# A minibinder against a Frankia response regulator

The binder covers a largely nonpolar patch on a putative two-component system response regulator from Frankia. Methionine, leucine and isoleucine on a target helix lie beside a loop bearing proline and phenylalanine, with charged residues around the rim. All structures and effects described here come from computation, not experiment.

Target sequence: MDAPTALVVDDNEMLRALLGRILCAEGFRVSAAGSVEEALLLDAAAHDVLLIDLRLGGRSGADLIDELRRIDPAVTARCLVLTGAAGLDPVPAGLPVVTKPFTADELVAAVREVLRVDRGHGADRRHEADRRHEADGGYEADGGYGADGG

Starting binder: MSISEEEIREIFEEAEEKFKELGVSERKMLNLYLRLYFKQEEYGLTLEELLEIKEEIVEEAKQ

The binder's second helix lays Leu30, Tyr33, Leu34, Tyr37 and Phe38 across this patch. From its first helix, Ile8 and Phe12 touch target Met14, and Glu16 pairs with target Arg21. Each mutant is made from and compared with the reference, the best design so far.

## The central face of the second helix

L30Y+F38P is predicted to diminish binding greatly. In the reference, binder Leu30 rests against target Arg21 and Ile22, and binder Phe38 covers target Lys100, Pro101 and Phe102. The mutant cannot be placed reliably on the target. Proline may both remove an aromatic surface and distort the helix, but its effect is not isolated.

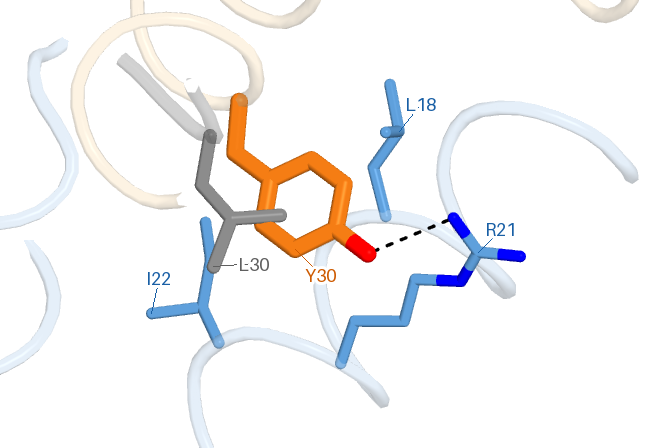
L30Y beside target Leu18, Arg21 and Ile22, with the old side chain gray, the new one orange and target residues blue. Dashes in these pictures mark polar contacts in a single prediction; the description keeps to bonds found in a majority of the models.

N31T+L34Y+Y37N+F38Y is predicted to be severely damaging. Binder Asn31 had hydrogen-bonded to the backbone of target Ala104, Leu34 had sat between target Ile22 and Phe102, and Tyr37 had covered target Asn12, Met14, Leu15 and Leu18. No dependable complex emerges, perhaps because position 34 is crowded while position 37 is underfilled.

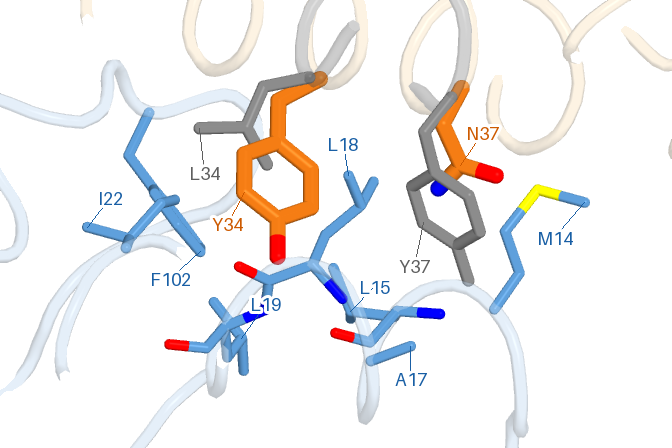
L34Y and Y37N, laid onto the reference pose, near target Met14, Leu15, Leu18, Ile22 and Phe102.

With L30D+F38E, the modelled interaction gets much weaker. Binder Asp30 forms a salt bridge with target Arg21, but binder Glu16 loses its own. Binder Glu38 still touches target Lys100 and Pro101 but no longer reaches Phe102. New ion pairs, including binder Glu41 with target Lys100, apparently cannot repay the cost of putting carboxylates on nonpolar surface.

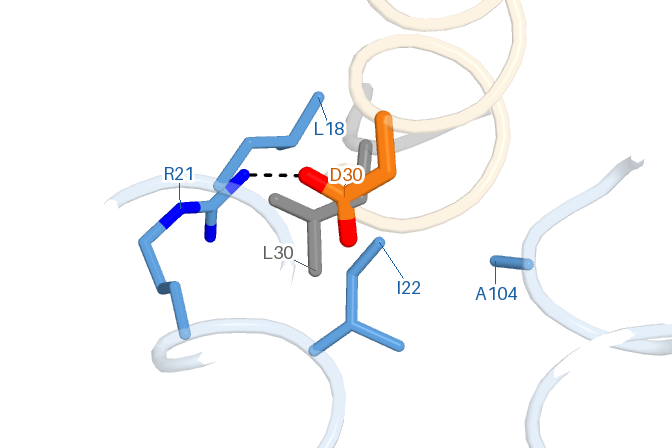
L30D with target Leu18, Arg21, Ile22 and Ala104.

F12Y+L30Q is predicted to be neutral, and the reference stays. Binder Tyr12 meets target Met14 as phenylalanine did. Binder Gln30 keeps target Ile22 but leaves Arg21, which gains a salt bridge from binder Glu26. Position 30 seems able to accept an uncharged polar side chain of roughly leucine's size.

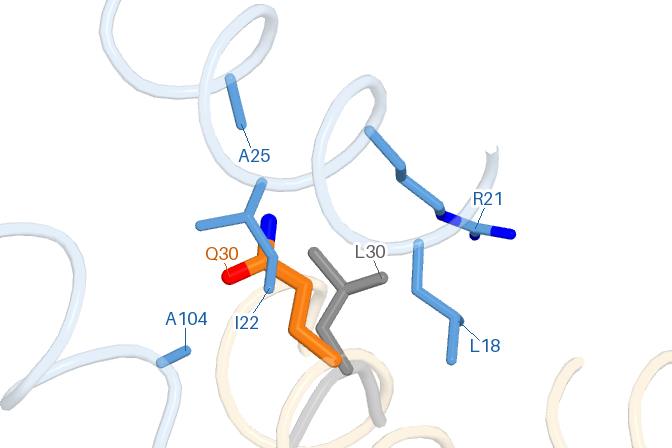
L30Q among target Leu18, Arg21, Ile22 and Ala25.

F12M+L30Q+L34D+Y37F is predicted to be strongly deleterious. The mutant has no trustworthy placement, so its contacts are unknown. Since Gln30 was tolerated before, a likelier suspect is binder Asp34, which puts a charge where leucine lay against target Ile22, Phe102, Thr103 and Ala104. The other replacements may contribute.

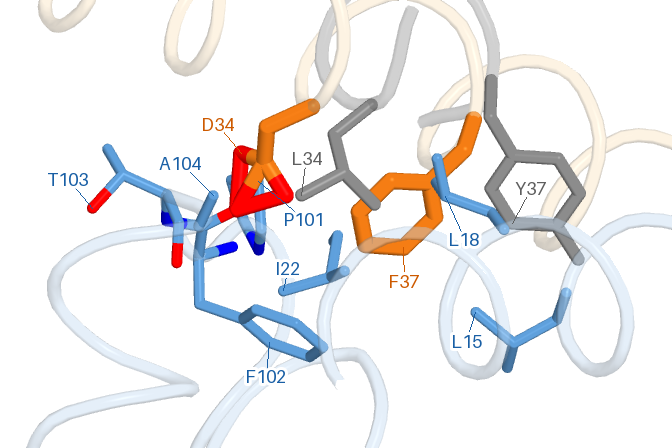
L34D and Y37F facing target Leu15, Leu18, Ile22 and Phe102.

## The first helix and neighbouring contacts

F12W+N31I is predicted to diminish binding sharply. Again, no reliable arrangement is found. Isoleucine cannot reproduce the side-chain hydrogen bond from binder Asn31 to target Ala104, and its branched shape may fit poorly there. Tryptophan could also be too bulky beside target Met14.

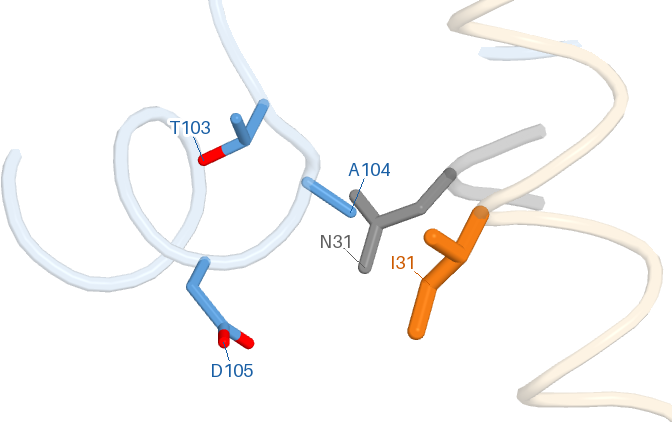
N31I next to target Thr103, Ala104 and Asp105.

The modelled interaction gets weaker with F12L+L30A. Binder Leu12 still touches target Met14, while Ala30 retains target Ile22 but loses Arg21. Both side chains shrink, so less nonpolar surface is probably buried, and a new salt bridge from binder Arg9 to target Glu13 does not appear to compensate.

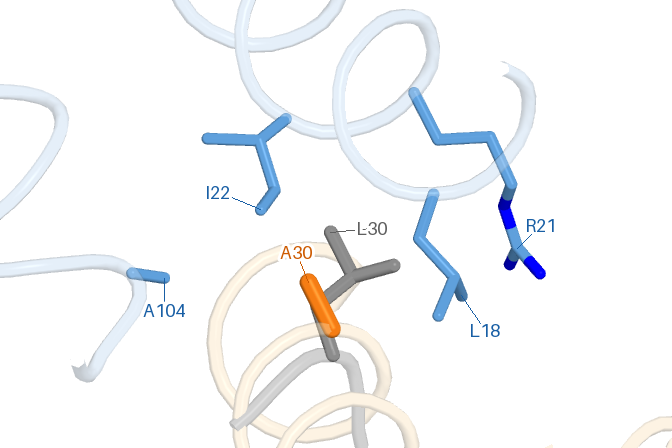
L30A with target Leu18, Arg21 and Ile22.

## Along the second helix to the following loop

E41V+L45E is predicted to be tolerated, with no gain, and is not kept. Neither binder position holds a lasting contact with the target before or after, which fits the unchanged outcome.

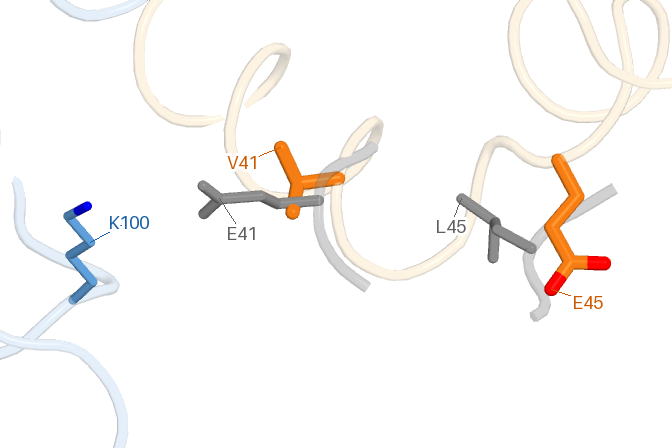
E41V and L45E shown with target Lys100.

M1N+Y37F+E41Q+Y43P is predicted to be beneficial and becomes the reference. Binder Phe37 gives up tyrosine's hydrogen bond to target Asn12 but still lies against Asn12, Met14, Leu15 and Leu18, suggesting that the ring matters more than the hydroxyl. Binder Gln41 only grazes target Asn12, and loop positions 1 and 43 stay off the interface. No single replacement can be credited.

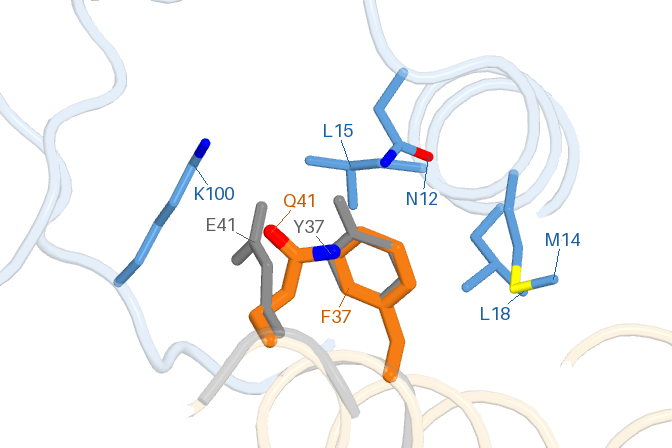
Y37F and E41Q with target Asn12, Met14, Leu15, Leu18 and Lys100.

Y33L+L51K is predicted to boost binding greatly, and both replacements are carried forward. Binder Leu33 contacts target Leu18, as tyrosine did, while Lys51, in the third helix, does not engage the target. Binder Leu34 actually loses contact with target Leu18, Ile22 and Ala104, so the contacts do not explain the gain. A compact aliphatic residue may suit position 33, or Lys51 may act through the binder's fold.

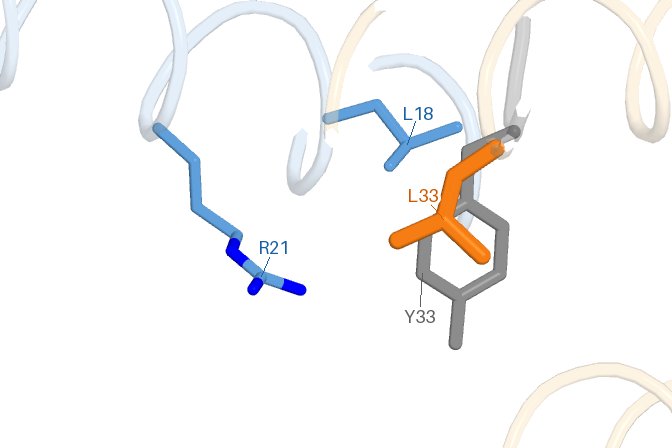
Y33L beside target Leu18 and Arg21.

## The target loop around Phe102

R9K+E16M+L34Q+F38M is predicted to be highly damaging. The binder shifts, with Gln34 hydrogen-bonding to the backbone of target Phe102 and Met38 losing contact with that residue. Binder Met16 cannot form the salt bridge to target Arg21, and Lys9, like the arginine before it, merely brushes target Met14. Binder Ile8, Leu30 and Asn31 also lose contacts, so the new hydrogen bond seems a poor exchange for the original seating.

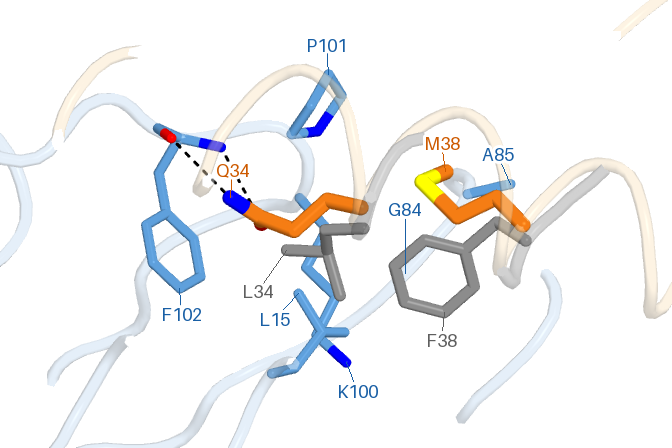
L34Q and F38M near target Leu15, Lys100, Pro101 and Phe102, with the old binder laid onto the new pose.

F19I+N31A is predicted to be advantageous and gives the next reference. Binder Ala31 loses the hydrogen bond to target Ala104 and hardly reaches it, while Ile19 makes no lasting target contact. Binder Leu34 regains target Ile22, and binder Arg27 trades its salt bridge with target Asp105 for a hydrogen bond to the backbone of target Ala25. A small residue at 31 may let the helix settle differently, though Ile19 could act from within the binder.

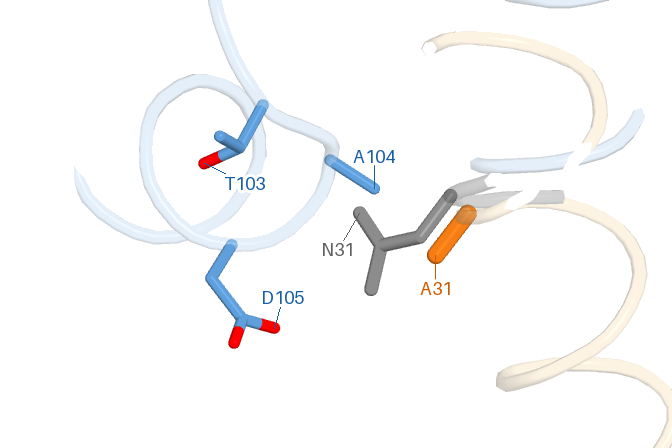
N31A next to target Thr103, Ala104 and Asp105.

## The target helix and the charged rim

With L33F+F37Y, the modelled interaction gets weaker. Binder Phe33 still meets target Leu18, and Tyr37 restores the hydrogen bond to target Asn12. These contacts do not account for the decline, but it agrees with the earlier gains from mutants that removed the ring at 33 and the hydroxyl at 37.

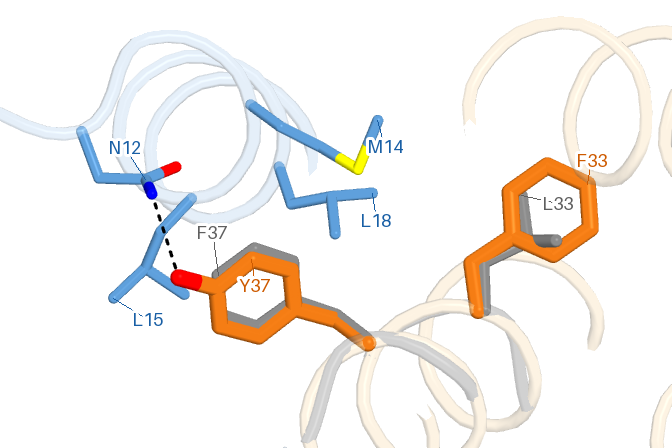
F37Y and L33F against target Asn12, Met14, Leu15 and Leu18.

E16W+L30M is predicted to be deleterious. Binder Trp16 leans on target Arg21 in place of a salt bridge, while Met30 keeps leucine's partners. Binder Glu26 now pairs with target Arg21, and binder Arg27 returns to target Asp105, releasing the Ala25 backbone. Losing the charge at 16 is a plausible cause, though not an isolated one.

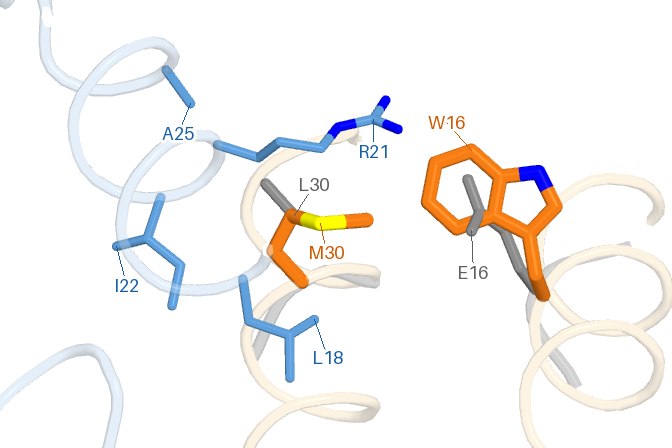
L30M and E16W with target Leu18, Arg21, Ile22 and Ala25.

R27M+A31K+F38I+Q41M is predicted to diminish binding greatly. Binder Met27 touches target Ala25 and Glu26 without arginine's hydrogen bond or salt bridge. Binder Ile38 reaches only Pro101 of the target loop, and Met41 has no lasting partner. A new salt bridge from binder Lys31 to target Asp105 seems insufficient to offset these losses.

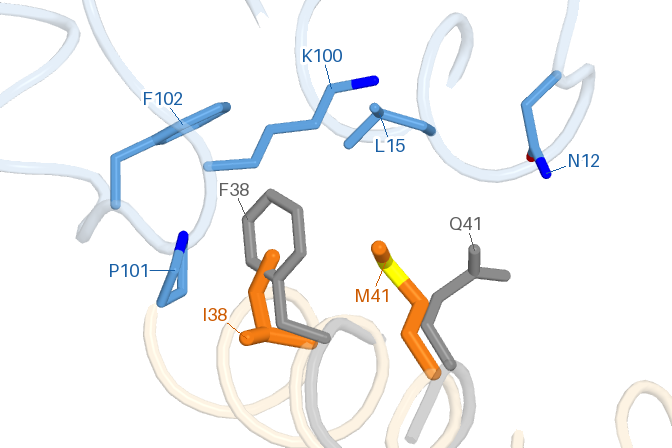
F38I and Q41M with target Asn12, Lys100, Pro101 and Phe102.

The modelled interaction gets far weaker with E16L+L33F. Binder Leu16 loses target Arg21, Phe33 only skims target Leu18, and Ile8 leaves target Met14. Every mutant lacking Glu16 has fared worse, which suggests that its salt bridge helps hold the first helix in place.

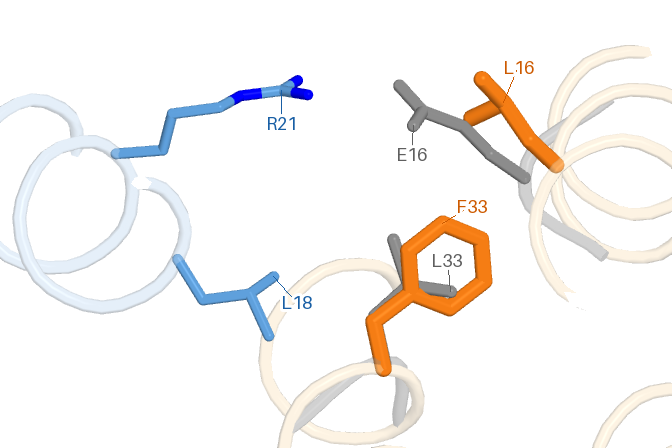
L33F and E16L beside target Leu18 and Arg21.

## What the target surface favors

The best design overall carries M1N+F19I+N31A+Y33L+Y37F+E41Q+Y43P+L51K and is predicted to bind far better than the start.

Final binder: NSISEEEIREIFEEAEEKIKELGVSERKMLALLLRLFFKQQEPGLTLEELKEIKEEIVEEAKQ

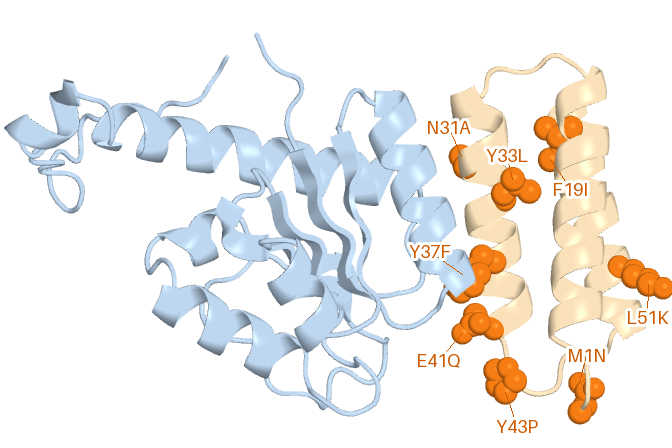
The final complex, with the target pale blue, the binder pale orange and side chains that differ from the start as orange spheres.

The predictions favor a nonpolar stripe along the binder's second helix: Leu30 on target Arg21 and Ile22, Leu33 on target Leu18, and Leu34 between target Ile22 and Phe102. Phenylalanines complete it, with binder Phe37 over target Met14, Leu15 and Leu18, and binder Phe38 across target Lys100 to Phe102. Binder Ile8 and an aromatic residue at 12 cover target Met14, and alanine suffices at 31. At the rim, the favored charges are binder Glu16 opposite target Arg21 and binder Arg27 opposite target Glu26.

Because replacements always came in groups, these preferences are inferences. The predictions argue against acidic residues or proline in the stripe, polar residues at 34, an aromatic ring at 33, nonaromatic residues at 38, and branched or long side chains at 31. They give no reason to sacrifice nonpolar fit for an extra hydrogen bond or salt bridge.